Designing a minibinder against a helix-turn-helix regulator

The target was a helix-turn-helix transcriptional regulator from Eubacteriales, possibly a single domain of the full protein. Its site lay mainly along the helices toward the C-terminus, where hydrophobic and charged side chains faced a three-helix binder of 72 residues.

Target sequence: MFYDIYKTLCEQRGVSLSRAAADIGLSNATVTKWKKTGAAPGGDTLTKVANYFGVSVDLLLGVEPPAAEQMGMDDFTFALYKEAQTLSQENKQKLLEMARFFRQQQEKENQ

Starting binder: SFARVVRLIARFLLGLARRAFREAGSDRRARRRVYRNKRPVLEFMISYLEEFDDPRSQALAAEIRAFLRRHA

Predicted starting complex, target first:
Amino acid sequence: MFYDIYKTLCEQRGVSLSRAAADIGLSNATVTKWKKTGAAPGGDTLTKVANYFGVSVDLLLGVEPPAAEQMGMDDFTFALYKEAQTLSQENKQKLLEMARFFRQQQEKENQ
Amino acid sequence: SFARVVRLIARFLLGLARRAFREAGSDRRARRRVYRNKRPVLEFMISYLEEFDDPRSQALAAEIRAFLRRHA
């Protein structure tokens, strides 16, 4: 459902559903309608939402993203956030350890 | 699943490595620097991928190994 994708993007960005709606220029009633009906917005509104979050329209519609070599940073961040939400605490810790390793490697690159 | 998270990260990092080699072009010094910088991270991801039993994770690990061999 479009509402679930919208809600996830808001959570990822750290904004409320109502704050994002205001920033985009949409009413809270519009967001409530998405939740109740499961419908996606029309093309103009869809483009505004995509631009606000910096993601593709295809991602907003739940269409499979492009090939991996064409994945942008924002599409990657969204996909990672979605998948990481269901991880156990143990696996979240493993993910944090991976991030620490990446930071260490980045520091070595600067030397 | 954790395997899916690891595959997502590894695929993204492989993409970044591919772009870095394209940007380095024929500059041998730049290519060597890219390889040195990208090898540890990609090998780290291989180690995670090979611990999963699923065919997609094993195939991605093999793809990354072939990529590193090609640019060594």

At the outset, the binder's first helix ran along target residues including Phe76, Leu80, Glu83 and Leu87, while its second lay against Met98, Phe101 and Phe102. Nothing here was measured; all structures and outcomes were computational predictions. Every mutation was made in the binder, each time on the running best.

1. The R4W+V5T+F12V substitutions reduced predicted affinity for the target. The binder's Trp4 still touched target Glu83 but could not form arginine's salt bridge. Thr5 traded the target's Glu83 and Leu87 for Leu95, and the small Val12 kept target Phe76 but lost Met73. Any of these could have contributed.

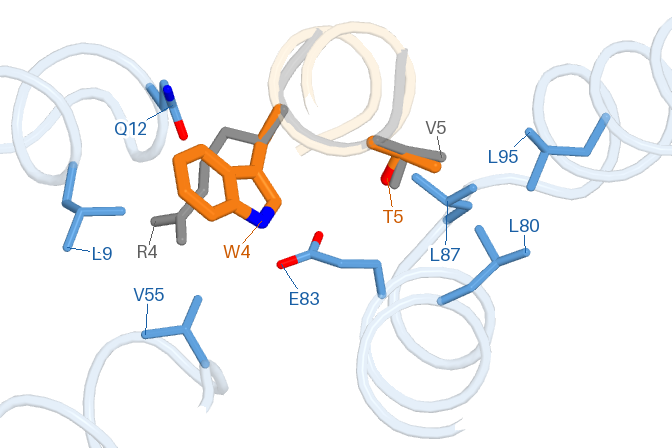
R4W and V5T near target Glu83, Leu87 and Leu95, with the old binder laid onto the new pose; old side chains are gray, new ones orange and target residues blue. In every panel, a dashed line is a polar contact in that particular model; a bond that most other predictions lack is treated as absent in the text.

2. When V5G+L8F+I9V was applied, modelled binding weakened sharply, and the variant could not be placed reliably. The binder's Val5, Leu8 and Ile9 had together covered a largely hydrophobic stretch including target Phe76, Leu80 and Leu87. Shrinking two and enlarging the third probably spoiled that fit.

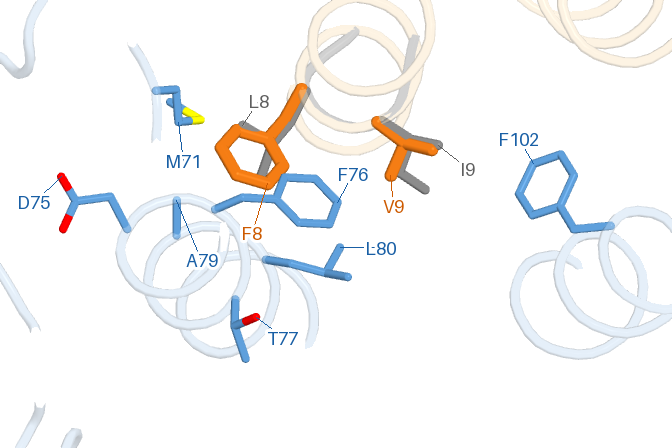
I9V and L8F near target Phe76, Leu80 and Phe102, with the variant laid onto the earlier pose.

3. Next came Y48W, and the prediction was enhanced binding. On the binder's second helix, Tyr48 had rested against target Met98; tryptophan kept that contact and also reached Lys94. Its broader ring plausibly covered the lysine's aliphatic stem, outweighing a lost contact between binder Met45 and target Met98. This variant became the running best.

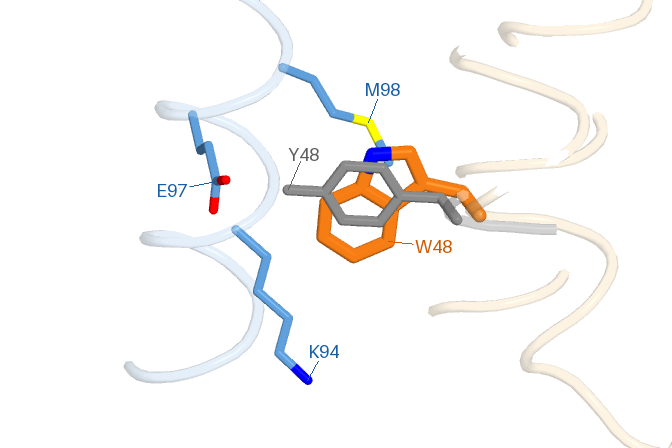
Y48W beside target Lys94, Glu97 and Met98.

4. When V5R+F12L+R18K was introduced, the predicted complex was far weaker, with no dependable arrangement. The binder's Val5 had sat against target Glu83 and Leu87, Phe12 against Met71, Met73 and Phe76, and Arg18 had paired with Glu69. A long, charged residue in valine's place and the loss of an aromatic ring were both plausible causes.

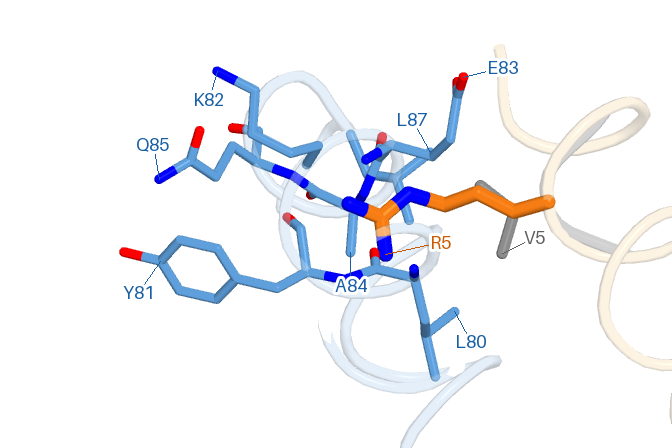
V5R near target Leu80, Glu83 and Leu87, with the variant laid onto the earlier pose.

5. The S1A+F2Y+R4K substitutions greatly reduced predicted affinity and left the binding mode uncertain. The binder's Ser1 had only grazed target Leu87, but Phe2 had nestled against Leu87, Asn91 and Lys94, and Arg4 had formed a salt bridge with Glu83. These looked like conservative changes, and no new contacts were available to explain the loss.

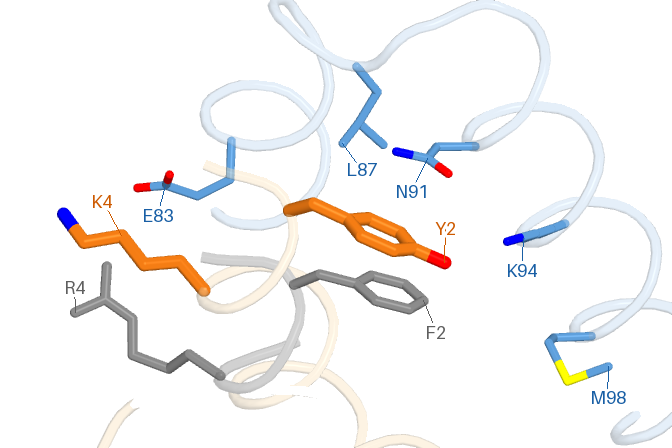
F2Y and R4K near target Glu83, Leu87, Asn91 and Lys94.

6. With L8M+G15S+P40Y applied, computed binding weakened greatly. The binder's Met8 kept target Ala79 but exchanged Phe76 and Leu80 for Glu83, while Ser15 and Tyr40 stayed marginal, like the residues they replaced. Leucine's branched shape may have suited the hydrophobic patch better, though methionine was not tested alone.

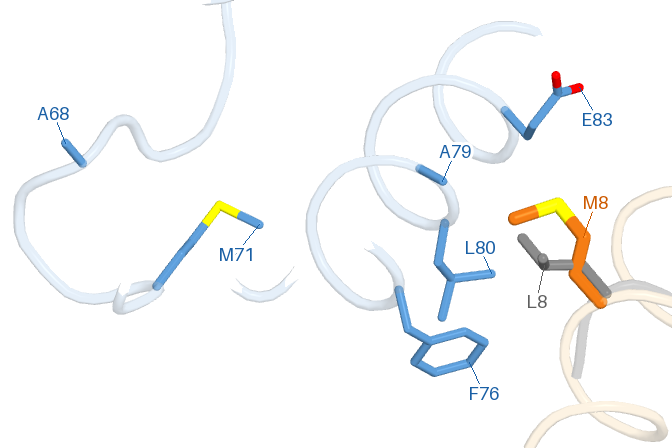
L8M near target Phe76, Ala79, Leu80 and Glu83.

7. For F2L+L8F+R56H, the prediction was much poorer binding, and no trustworthy complex emerged. The binder's Arg56, on the third helix, had made no lasting contact. Suspicion therefore fell on removing the ring beside target Leu87 and on adding one beside Phe76, Ala79 and Leu80.

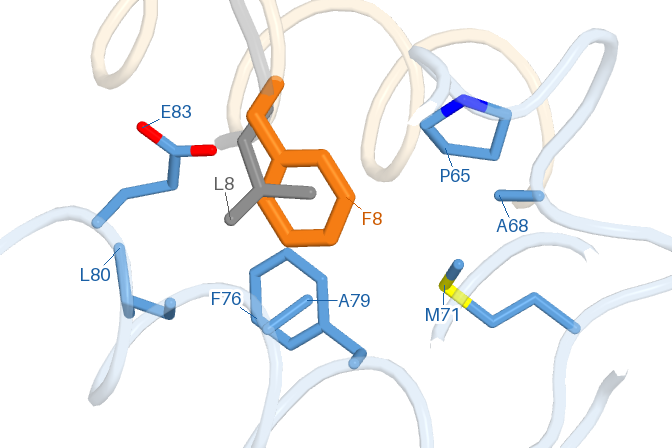
L8F near target Phe76, Ala79 and Leu80.

8. When L8F+I9H+R56L was introduced, the modelled complex was far weaker and its geometry unresolved. Histidine put a polar ring where the binder's Ile9 had met target Phe76, Leu80 and Phe102, while position 56 lay off the interface. All three variants containing L8F had now fared badly, suggesting crowding, although that mutation never appeared alone.

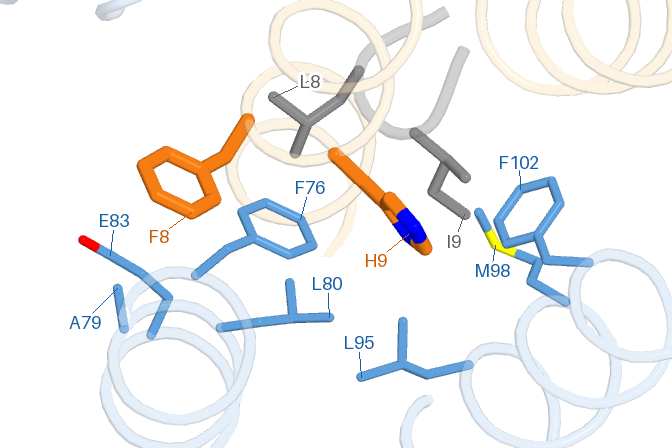
I9H and L8F near target Phe76, Leu80 and Phe102.

9. The L8R substitution greatly reduced predicted affinity. The binder's Arg8 kept target Phe76 and gained a salt bridge with Glu83, but gave up Ala79 and Leu80. Nearby, binder Arg11 lost target Ala68 and Glu69, and binder Phe12 lost Met71. The new ion pair apparently could not repay the loss of leucine's hydrophobic fit.

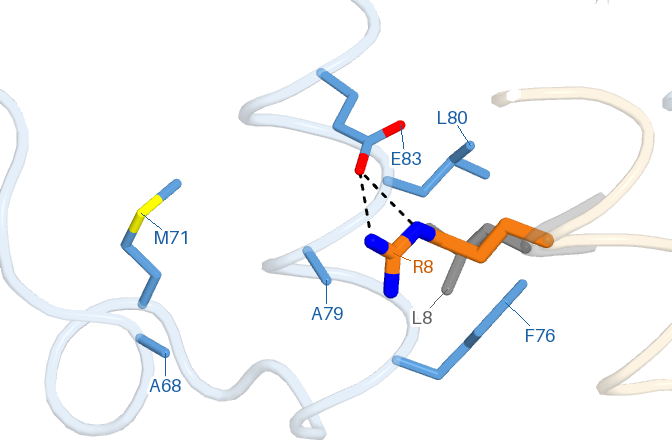
L8R near target Phe76, Ala79, Leu80 and Glu83.

10. When N37F+F44Y+A59V was applied, predicted binding strengthened. The binder's Phe37 touched target Glu109 as asparagine had, Tyr44 retained Met98, Phe101 and Phe102, and Val59 made no steady contact. The binder shifted, bringing its Val5 against target Leu95, but the contacts singled out no mutation. All three were carried forward in the new running best.

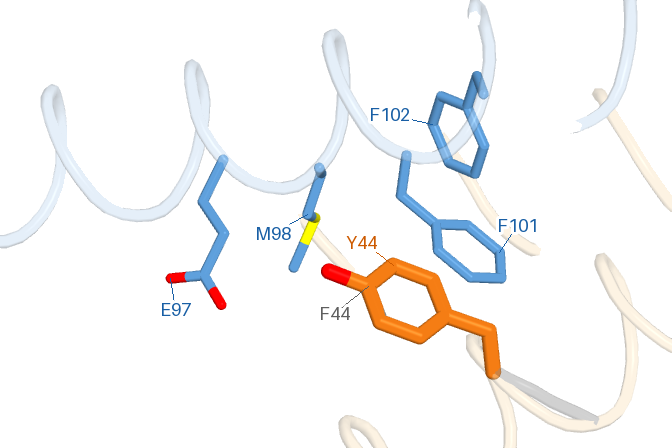
F44Y near target Met98, Phe101 and Phe102, with the old binder laid onto the new pose.

11. Next was F2Y+R18F+Q58R, with a prediction of greatly reduced binding. The binder's Tyr2 added target Leu95 to the existing contacts, and Arg58 only brushed Gln12. Phe18 lay against the target's Val63 and Glu64 but forfeited arginine's salt bridge with Glu64, which may have been costly on this acidic stretch.

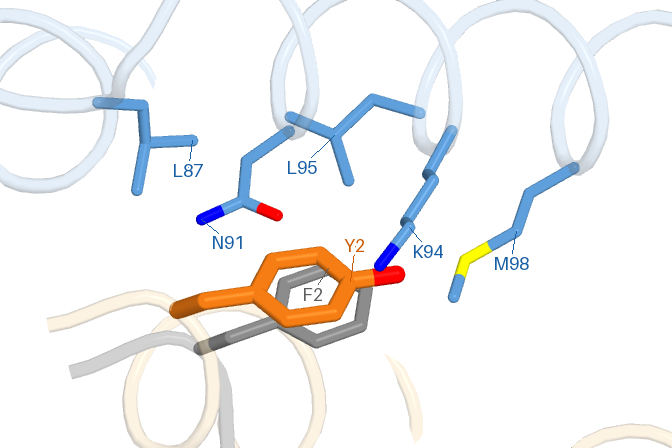
F2Y near target Leu87, Asn91, Lys94 and Leu95.

12. When F12S+R18E+D54N was introduced, the computed complex was weaker and the binder moved. Its small, polar Ser12 kept target Phe76 but lost Met71 and Met73. Glu18 lost the pairing with target Glu64, as expected from reversing the charge, while position 54 stayed out of contact. Either loss could have mattered.

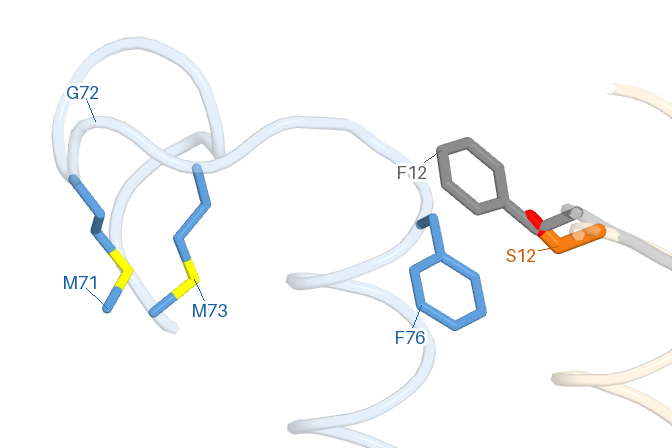
F12S near target Met71, Met73 and Phe76.

13. The F12Y+M45F+W48R substitutions sharply reduced predicted affinity. The binder's Tyr12 kept phenylalanine's partners, but Phe45 switched from target Phe102 to Met98, and Arg48 lost Lys94, a like charge. As the binder shifted, its Ile9 and Tyr44 also left target Phe102. Uncovering that ring probably outweighed new contacts with the target's Lys108 and Glu109.

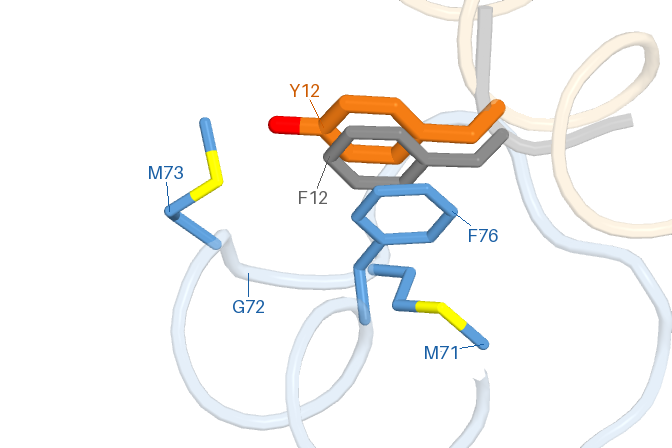
F12Y near target Met71, Met73 and Phe76.

14. With F2Y applied alone, modelled binding weakened. The binder's Tyr2 retained target Leu87, Asn91 and Lys94 and added Leu95, so the contacts did not explain the result. Perhaps the hydroxyl was poorly accommodated near the leucines, which would also fit both earlier variants containing it.

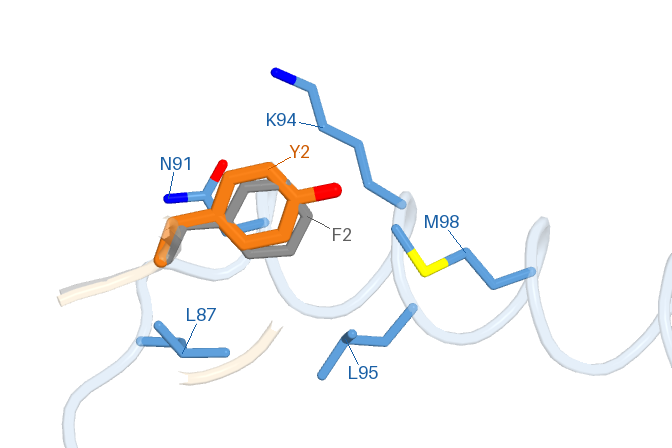
F2Y near target Leu87, Lys94 and Leu95, with the old binder laid onto the new pose.

15. For L16Q+R18K+A72S, the prediction was enhanced binding. The binder's Lys18 lay against target Glu69 and formed a salt bridge there, replacing arginine's with Glu64; positions 16 and 72 made no lasting contact. Binder Arg33 also paired with target Glu109, and binder Pro55 met Leu59. R18K had appeared in a poor variant too, so it could not be credited alone. The trio became the running best.

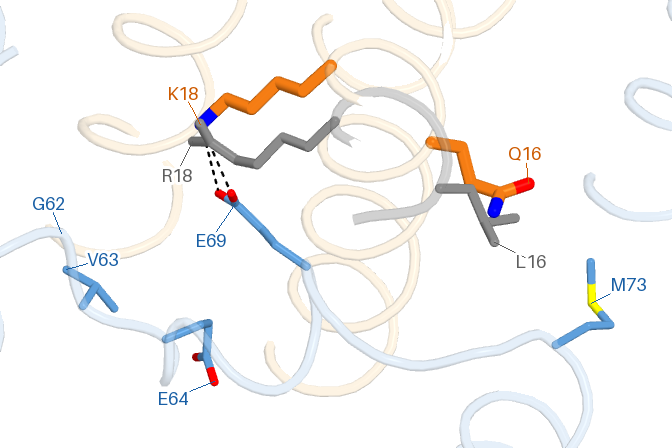
R18K and L16Q near target Glu64, Glu69 and Met73.

16. When F12H+L13K+A62S was introduced, the predicted complex was weaker. The binder's His12 kept target Phe76 but exchanged Met71 and Met73 for Ala68. Lys13 still touched target Phe102, and position 62 stayed clear. The binder shifted and its Ile9 lost target Phe76, suggesting that polar replacements unsettled this hydrophobic face.

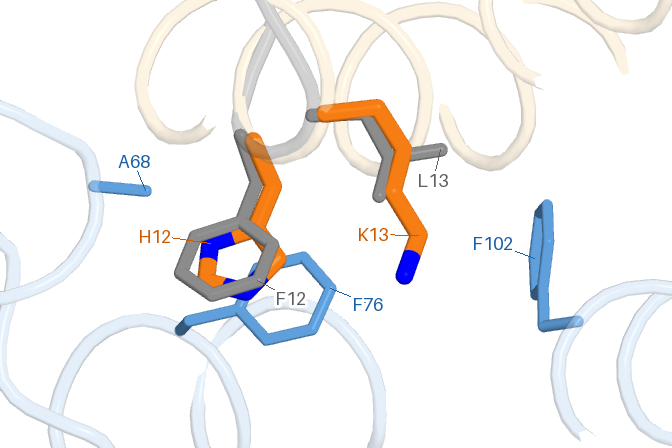
F12H and L13K near target Ala68, Phe76 and Phe102, with the old binder laid onto the new pose.

17. The Q58K substitution was roughly neutral for predicted affinity. The binder's Gln58 had skimmed target Thr8 and Gln12, and lysine settled against Gln12. Gains and losses elsewhere, including binder Arg7's lost salt bridge with target Glu64, seemed to balance out. The running best stayed unchanged.

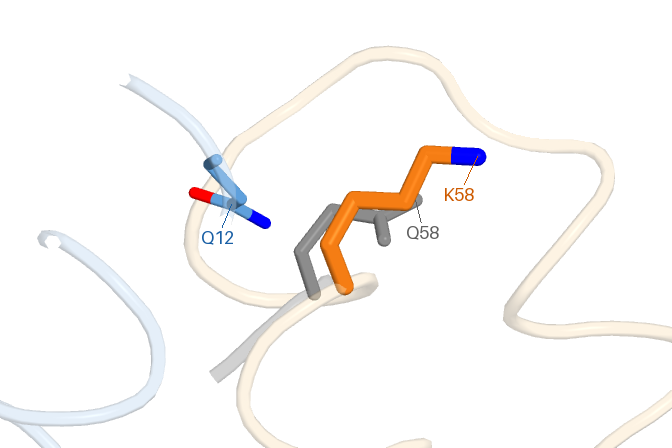
Q58K beside target Gln12.

18. When F12E was applied, computed binding weakened greatly. The binder's Glu12 kept target Phe76 but lost Met71 and Met73. The binder shifted, separating its Val6 from target Met98 and its Ile9 from Phe76. This single mutation suggested that a carboxylate was a poor substitute for a large nonpolar ring between those methionines.

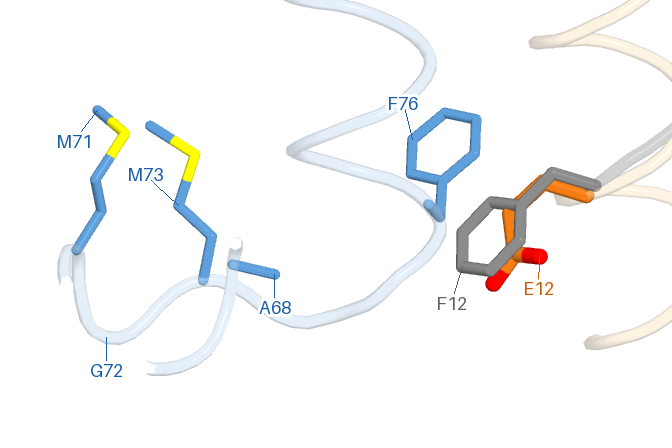
F12E near target Met71, Met73 and Phe76.

19. With Y44A, the prediction was reduced binding. The binder's Tyr44 had spanned target Met98, Phe101 and Phe102, whereas alanine reached only Phe101. Binder Arg33 also lost its salt bridge with target Glu109. A methyl group was presumably too small to cover this aromatic patch.

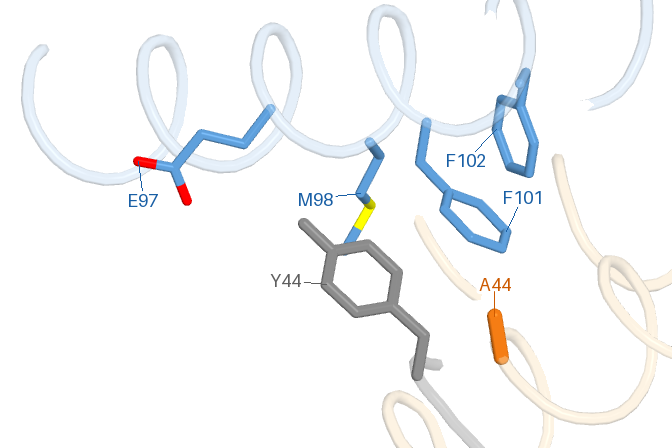
Y44A near target Met98, Phe101 and Phe102.

The best design overall was variant 15, carrying L16Q+R18K+N37F+F44Y+Y48W+A59V+A72S. Its predicted binding was far better than the starting design's, and its interface was modelled with confidence.

Final binder: SFARVVRLIARFLLGQAKRAFREAGSDRRARRRVYRFKRPVLEYMISWLEEFDDPRSQVLAAEIRAFLRRHS

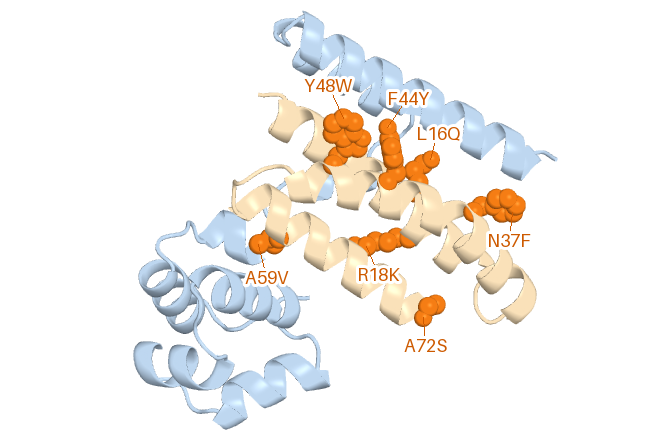
The whole final complex, with the target pale blue, the binder pale orange and side chains that differ from the start as orange spheres.

So what did this target want? On the binder's first helix, the predictions favored a closely fitted hydrophobic face: Phe2 against target Leu87, Leu8 against Phe76, Ala79 and Leu80, and Phe12 against Met71, Met73 and Phe76. Binder Val5, Ile9 and Leu13 completed that face, though they were only changed in combinations. On the second helix, the predictions favored large aromatics, with Tyr44 over the target's Met98, Phe101 and Phe102, and Trp48 reaching its Lys94 and Met98.

Around this core, the favored design offered positive charges to target glutamates: Arg4 to Glu83, Arg7 to Glu64, Arg11 and Lys18 to Glu69, and Arg33 to Glu109. The clearest things to avoid, according to the predictions, were arginine at binder position 8, glutamate at 12, an added hydroxyl at 2 and a very small side chain at 44. Variants that uncovered the hydrophobic core fared worse even when they gained a salt bridge.